Biochemist: A lone tyrosine sits among the many charged side chains at this site on a DUF4258 domain-containing protein from Cyanobacteriota. The binder is a nanobody, numbered sequentially along its chain rather than by an antibody scheme.

The target reads: MKTTRYFEEFASRKHPEVDREWIKPVLERPVKTEKQANNRISYWGNVEGAGGRVLRVITLEDGETVHNAYFDRNFFRRQQRGEEPK

The starting nanobody reads: EVQLVESGGGVVQPGGSLRLSCAASGFTFSTYRMYWYRQAAGIERELIASILPEGIPYYVDSVKGRFTISRDNSENTMYLQMNSLRAEDTGLYYCASHGEGGVSLSASAMKYWGQGTLVTVSS

Folding the sequences together gives this model.
Amino acid sequence: MKTTRYFEEFASRKHPEVDREWIKPVLERPVKTEKQANNRISYWGNVEGAGGRVLRVITLEDGETVHNAYFDRNFFRRQQRGEEPK
Amino acid sequence: EVQLVESGGGVVQPGGSLRLSCAASGFTFSTYRMYWYRQAAGIERELIASILPEGIPYYVDSVKGRFTISRDNSENTMYLQMNSLRAEDTGLYYCASHGEGGVSLSASAMKYWGQGTLVTVSS
């Protein structure tokens, strides 16, 4: 798994509850994918090992290099209400 | 059996255009990331572009702004529109895929390859 320096030095420390083994499945089979204005790519996926919570993974433009990963409570809440567009 | 078949290569002058196609069969095309590589004589295959299942593209710097990758998931086909062609774009162009999953841009991670289509840019 390729990662940025920011991910290794800051993002992973800020979100210690995120198991790195959860990242690849989200990148491979997201429930939503979105290109950000800064050309980074966001992926959202449910994590069974975390009670079905939604992990948001952010990569660089290449779709491969992980920059950030954290649980997105707002996305999860919307998904449970049926509000997230598909 | 998985098959990837490229077409659309040919001979063009500098500044010209070509459109390549990659017809895919034998797997669920719509769920996989797809890739274009090229190989010039005496050089290893190099990544040109990739495209996510949702149609989000990525380009290496040398082709950004000149090439456009796209896909039609209903037709199991990926495309590469090549504009403003240069002599250094000459080579054999391959489409590729990981198979059952993967996110790596490395050629060594690709499980399936087409036979390639030749693009020659000459004055």

Structural biologist: However plausible they look, all the structures and binding effects here are computed, not measured.

Biochemist: Is the predicted effect of p.Glu54Asn with p.Leu105Arg on affinity positive, negative, or null?

Structural biologist: Positive, so this design becomes the incumbent, our best so far. In CDR3, Leu105 lies against the target's Asp62 and Glu64. Arginine keeps the backbone hydrogen bond to Glu64 and forms salt bridges with both acids, which plausibly outweighs having the target's Lys2 nearby. In CDR2, Asn54 still touches target Thr33, now bonding to its backbone. The binder's Ile56 also gains contact with target Ile41. Neither mutation can take sole credit.

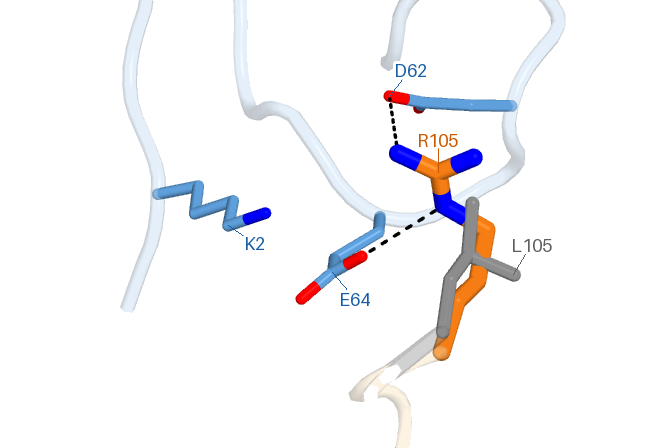
The p.Leu105Arg mutation, old side chain gray and new orange, with target Lys2, Asp62 and Glu64 in blue. In every panel, a dashed line is a polar contact in that particular model; a bond that most other predictions lack is treated as absent in the text.

Biochemist: Rate p.Ile56Leu with p.Ser104Gln: helps, hurts, or neutral?

Structural biologist: Hurts badly, by prediction. In the incumbent, CDR2's Ile56 rests on target Glu34, Lys35 and Ile41, while CDR3's Ser104 hydrogen-bonds to target Glu64. The variant cannot be placed reliably, so its new contacts are unknown.

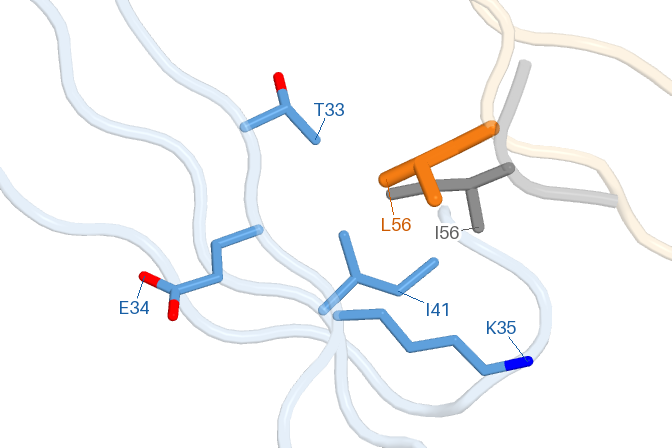
The p.Ile56Leu mutation beside target Glu34, Lys35 and Ile41.

Biochemist: What happens to binding if we go with p.Thr31Glu and p.Asn54Glu?

Structural biologist: Predicted binding is roughly unchanged, and the incumbent stays. CDR1's Thr31 only grazes target Glu28, and glutamate merely brushes Glu28 and Arg29. Glu54, like asparagine, touches and hydrogen-bonds to target Thr33. The binder's Ile56 loses target Glu34, but little else shifts.

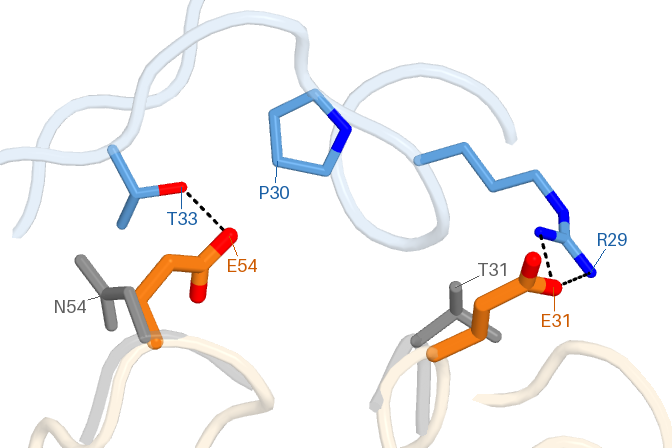
The p.Asn54Glu and p.Thr31Glu mutations with target Arg29, Pro30 and Thr33.

Biochemist: Suppose someone swaps in p.Thr31Asp and p.Ser104Gly. Is that an upgrade?

Structural biologist: No, a steep predicted downgrade. Glycine lacks the hydroxyl that Ser104 offers target Glu64, which seems a likelier cost than altering the peripheral Thr31. With paired mutations and no dependable pose, that remains an inference.

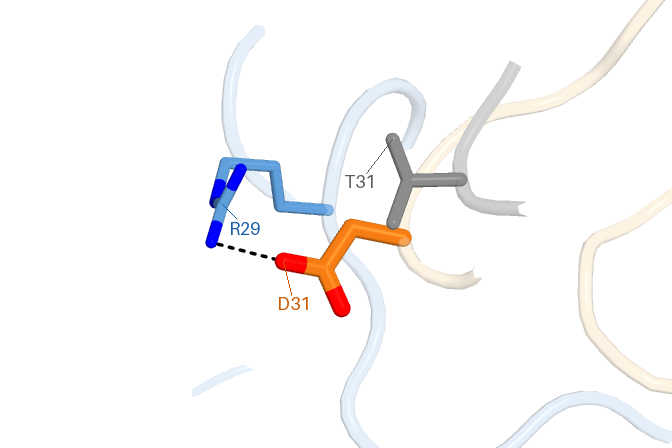
The p.Thr31Asp mutation near target Arg29.

Biochemist: Judge the variant with p.Gly102Asp and p.Ser104Thr: does binding drop?

Structural biologist: Yes, predicted binding drops sharply. CDR3's Gly102 skims target Glu28, so aspartate might be repelled there, and threonine's extra methyl might disturb the bond to target Glu64. No clear binding arrangement emerges to support either idea.

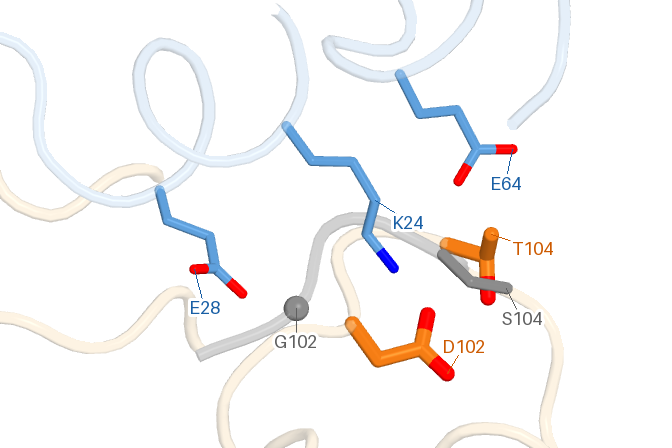
The p.Gly102Asp and p.Ser104Thr mutations with target Lys24, Glu28 and Glu64.

Biochemist: Is the effect of p.Arg105Val alone positive, negative, or null?

Structural biologist: Strongly negative for computed affinity. Valine keeps the backbone hydrogen bond and touches target Glu64, but gives up the salt bridges to Asp62 and Glu64. New contacts elsewhere, including a bridge from binder Glu100 to target Arg29, do not compensate. This acidic loop appears to favor a long, positive side chain.

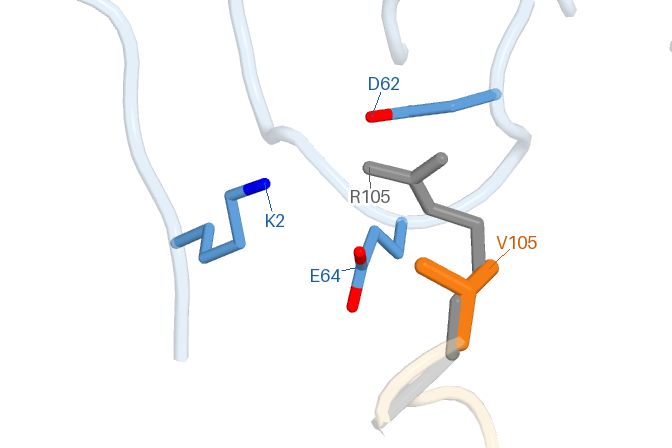
The p.Arg105Val mutation beside target Lys2, Asp62 and Glu64.

Biochemist: Does p.His98Asn with p.Arg105Ile help, hurt, or do neither?

Structural biologist: It is predicted to hurt greatly. CDR3's His98 has no stable target contact, whereas isoleucine cannot replace arginine's charge pairing with target Asp62 and Glu64. I suspect the lost charge, though the variant's placement is uncertain.

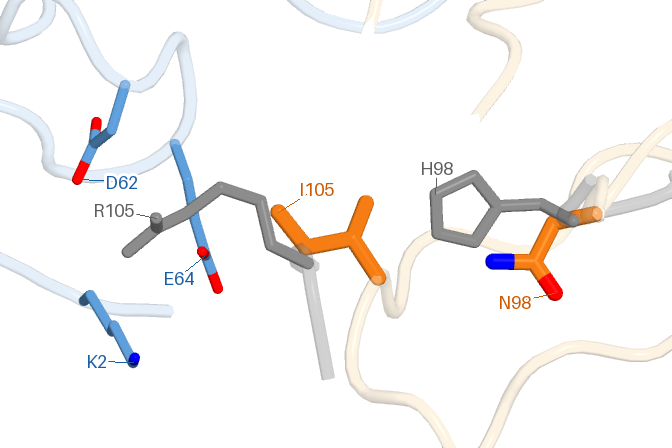
The p.Arg105Ile and p.His98Asn mutations laid onto the earlier pose, with target Lys2, Asp62 and Glu64.

Biochemist: What happens with p.Val103Ala and p.Arg105Val?

Structural biologist: Modelled binding gets much weaker. CDR3's Val103 makes a hydrophobic contact with target Leu27, which alanine may be too short to keep. No trustworthy pose emerges, and valine at 105 is already costly alone, so alanine's share is unknown.

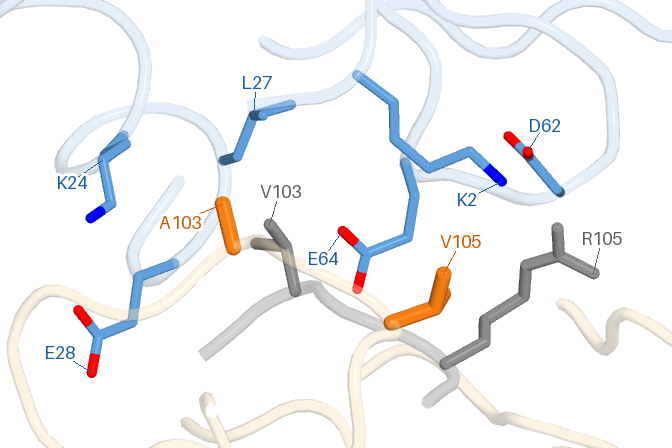
The p.Val103Ala and p.Arg105Val mutations with target Leu27, Asp62 and Glu64.

Biochemist: Would swapping in p.Tyr32Asn and p.Asn54Glu be an upgrade?

Structural biologist: Yes, a predicted upgrade, and both pass into the new incumbent. Neither tyrosine nor asparagine at CDR1 position 32 holds a steady contact with the target. Glu54, the starting residue, again touches and hydrogen-bonds to target Thr33, while binder Ile56 loses target Glu34. These contacts do not explain the gain.

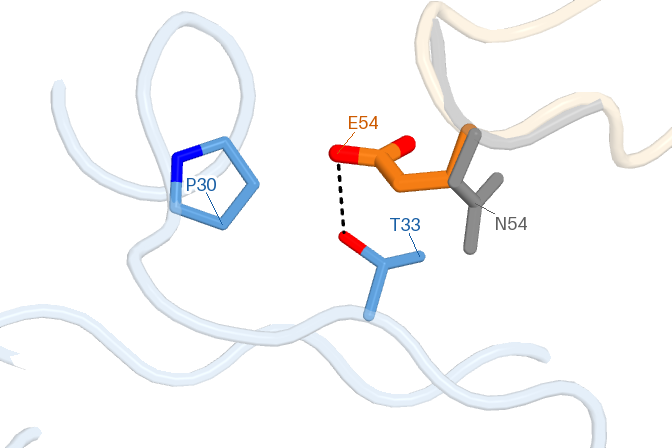
The p.Asn54Glu mutation beside target Pro30 and Thr33.

Biochemist: Judge p.Leu52Val: does binding drop?

Structural biologist: Yes, steeply in the prediction. CDR2's Leu52 sits on Ile41 and Tyr43, a hydrophobic patch on a target strand. Valine, one carbon shorter, loses Ile41 and scarcely reaches Tyr43, suggesting that length matters here.

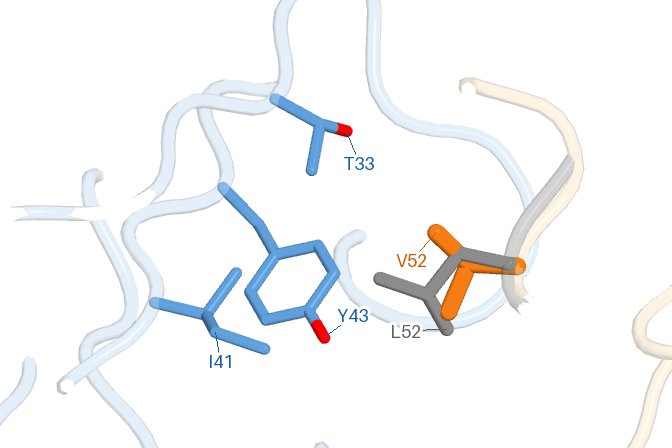
The p.Leu52Val mutation with target Thr33, Ile41 and Tyr43.

Biochemist: Is p.Leu52Tyr with p.Tyr58Ala positive, negative, or null for affinity?

Structural biologist: Very negative, as computed. Tyrosine may crowd the target's Ile41 and Tyr43, while alanine removes the CDR2 ring that lies against target Glu61 and Asp62. The complex is too uncertain to show either effect, and either mutation could be responsible.

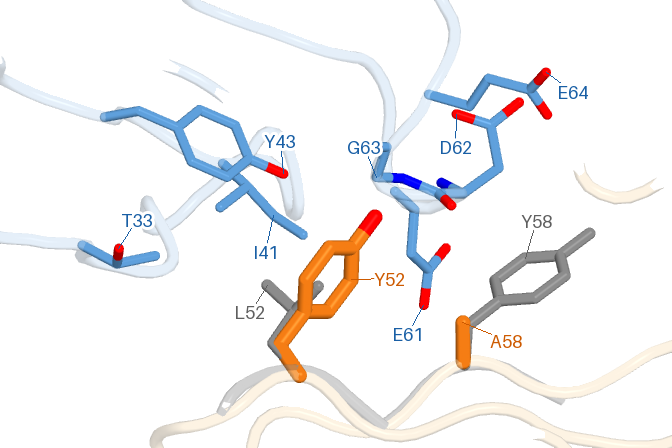
The p.Leu52Tyr and p.Tyr58Ala mutations laid onto the earlier pose, with target Ile41, Tyr43, Glu61 and Asp62.

Biochemist: How do you rate p.Arg33Gly with p.Arg105Asn?

Structural biologist: It hurts predicted binding severely. CDR1's Arg33 hydrogen-bonds to the target backbone at Leu27 and Gly63, and Arg105 pairs with the acidic loop. The replacements lack both reach and charge, which could explain why the variant finds no convincing pose.

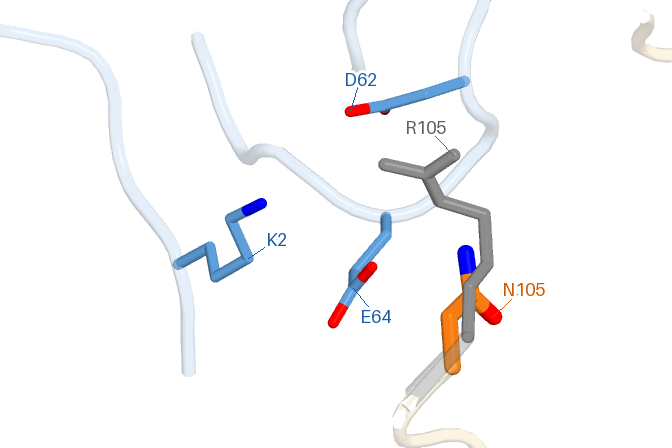
The p.Arg105Asn mutation laid onto the earlier pose, with target Lys2, Asp62 and Glu64.

Biochemist: What happens if we take p.Ser104Gly with p.Ala107Pro?

Structural biologist: Binding is expected to get far weaker. Gly104 loses serine's hydrogen bond and hardly meets target Glu64. The binder's Arg105 also stops packing against target Asp62, and its Ile56 leaves target Ile41. CDR3 position 107 makes no lasting contact either way, although proline could alter the loop.

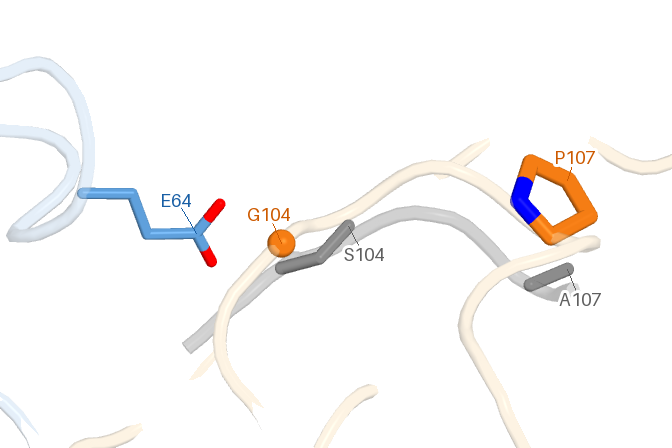
The p.Ser104Gly and p.Ala107Pro mutations with target Glu64.

Biochemist: Suppose p.Ser104Gly goes in by itself. Is that an upgrade?

Structural biologist: No, a large predicted downgrade even without proline. The bond to target Glu64 disappears again, and packing is lost between binder Arg105 and target Asp62, and between binder Leu52 and target Ile41. Serine probably both grips the carboxylate and steadies the loop.

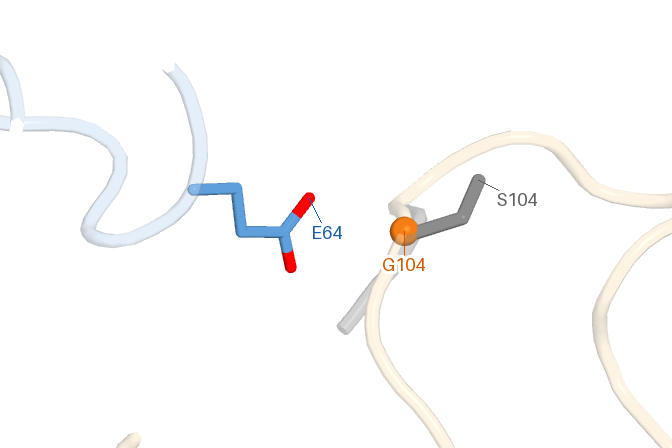
The p.Ser104Gly mutation beside target Glu64.

Biochemist: Judge p.Thr31Lys: does binding drop?

Structural biologist: No, predicted binding climbs, and this becomes the incumbent. Where threonine only brushes target Glu28, Lys31 hydrogen-bonds through its backbone to target Arg29. That arginine also gains a hydrogen bond from binder Asn32 and a salt bridge from binder Glu100. The benefit seems to come from loops settling around Arg29, since lysine itself forms no salt bridge.

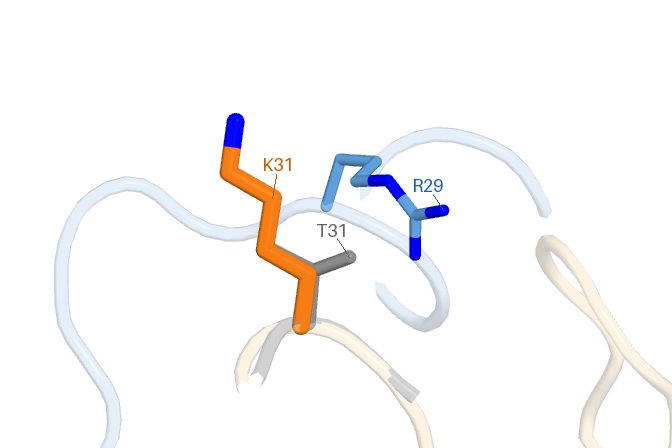
The p.Thr31Lys mutation beside target Arg29.

Biochemist: Is the effect of p.Leu52Ser with p.Gly101Arg positive, negative, or null?

Structural biologist: Heavily negative in the prediction. Small, polar serine is a poor substitute for leucine on target Ile41 and Tyr43. CDR3's Gly101 lightly touches target Glu28 and Arg29, where arginine might crowd the surface. Both explanations are tentative without a reliable pose.

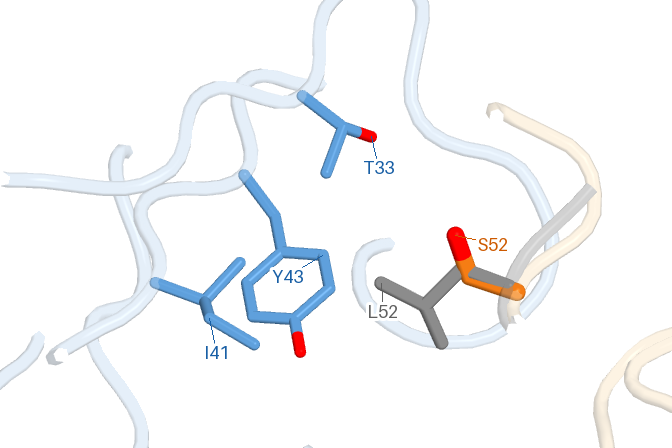
The p.Leu52Ser mutation laid onto the earlier pose, with target Thr33, Ile41 and Tyr43.

Biochemist: Rate p.Ile56Leu with p.Ser104Tyr: helps, hurts, or neutral?

Structural biologist: Hurts a great deal, as modelled. Leu56 keeps target Lys35 but loses Ile41. Tyr104 leans on target Met1 and Glu64 without serine's hydrogen bond, and binder Leu52 and Arg105 each lose some packing. Bulk seems no replacement for that bond, though both mutations may contribute.

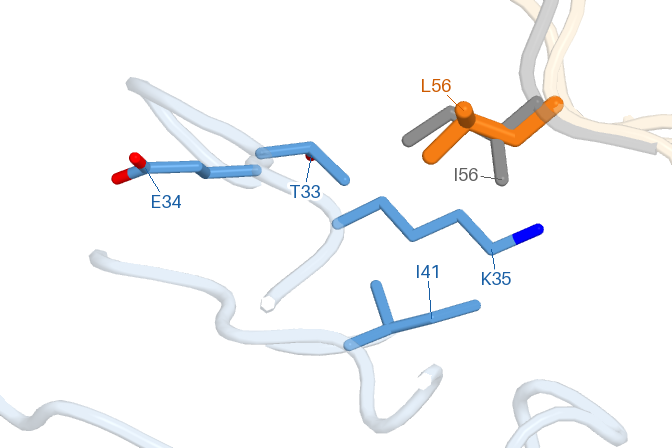
The p.Ile56Leu mutation with target Thr33, Glu34, Lys35 and Ile41.

Biochemist: What happens to binding with p.Leu52Met?

Structural biologist: It is predicted to get much weaker. Methionine touches target Ile41 and Tyr43 as leucine does, while binder Val103 trades target Glu64 for Glu28. The contacts do not readily explain so large a loss, though leucine's branched, less flexible shape may fit better.

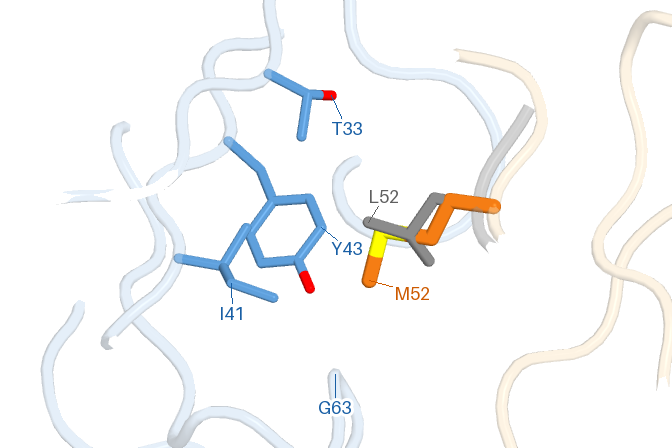
The p.Leu52Met mutation with target Thr33, Ile41, Tyr43 and Gly63.

Biochemist: Which design comes out best overall?

Structural biologist: The incumbent carrying p.Thr31Lys, p.Tyr32Asn and p.Leu105Arg, with position 54 back at glutamate. It is predicted to bind far better than the start, through a confidently modelled interface.

Its sequence reads: EVQLVESGGGVVQPGGSLRLSCAASGFTFSKNRMYWYRQAAGIERELIASILPEGIPYYVDSVKGRFTISRDNSENTMYLQMNSLRAEDTGLYYCASHGEGGVSRSASAMKYWGQGTLVTVSS

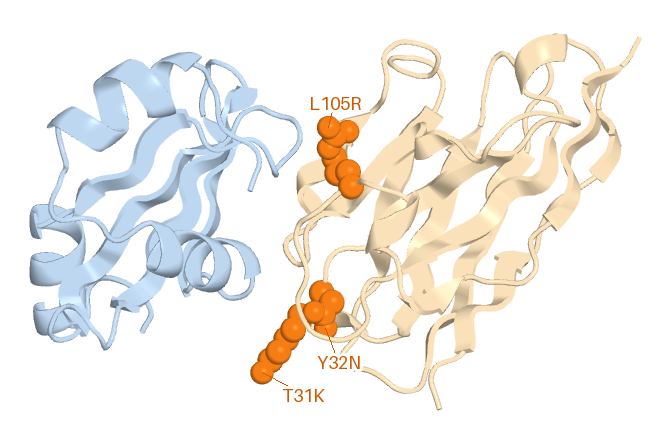
The whole final complex, target pale blue and binder pale orange, with side chains that differ from the start as orange spheres.

Biochemist: So what does this target want from a binder?

Structural biologist: The predictions favor Arg105 for its positive charge and Ser104 for its small hydroxyl side chain, facing the target's acidic loop at Asp62 and Glu64. They favor hydrophobic Leu52 on target Ile41 and Tyr43, and Lys31 with polar Asn32 and acidic Glu100 around target Arg29.

The binder's Arg33 bonds to the target backbone, and its Ile56, Tyr58 and Val103 supply packing, although none is varied alone. Position 54 appears to accept glutamate or asparagine. The predictions argue against removing the charge at 105, shrinking or enlarging Ser104, and replacing Leu52, even with a similar hydrophobic side chain.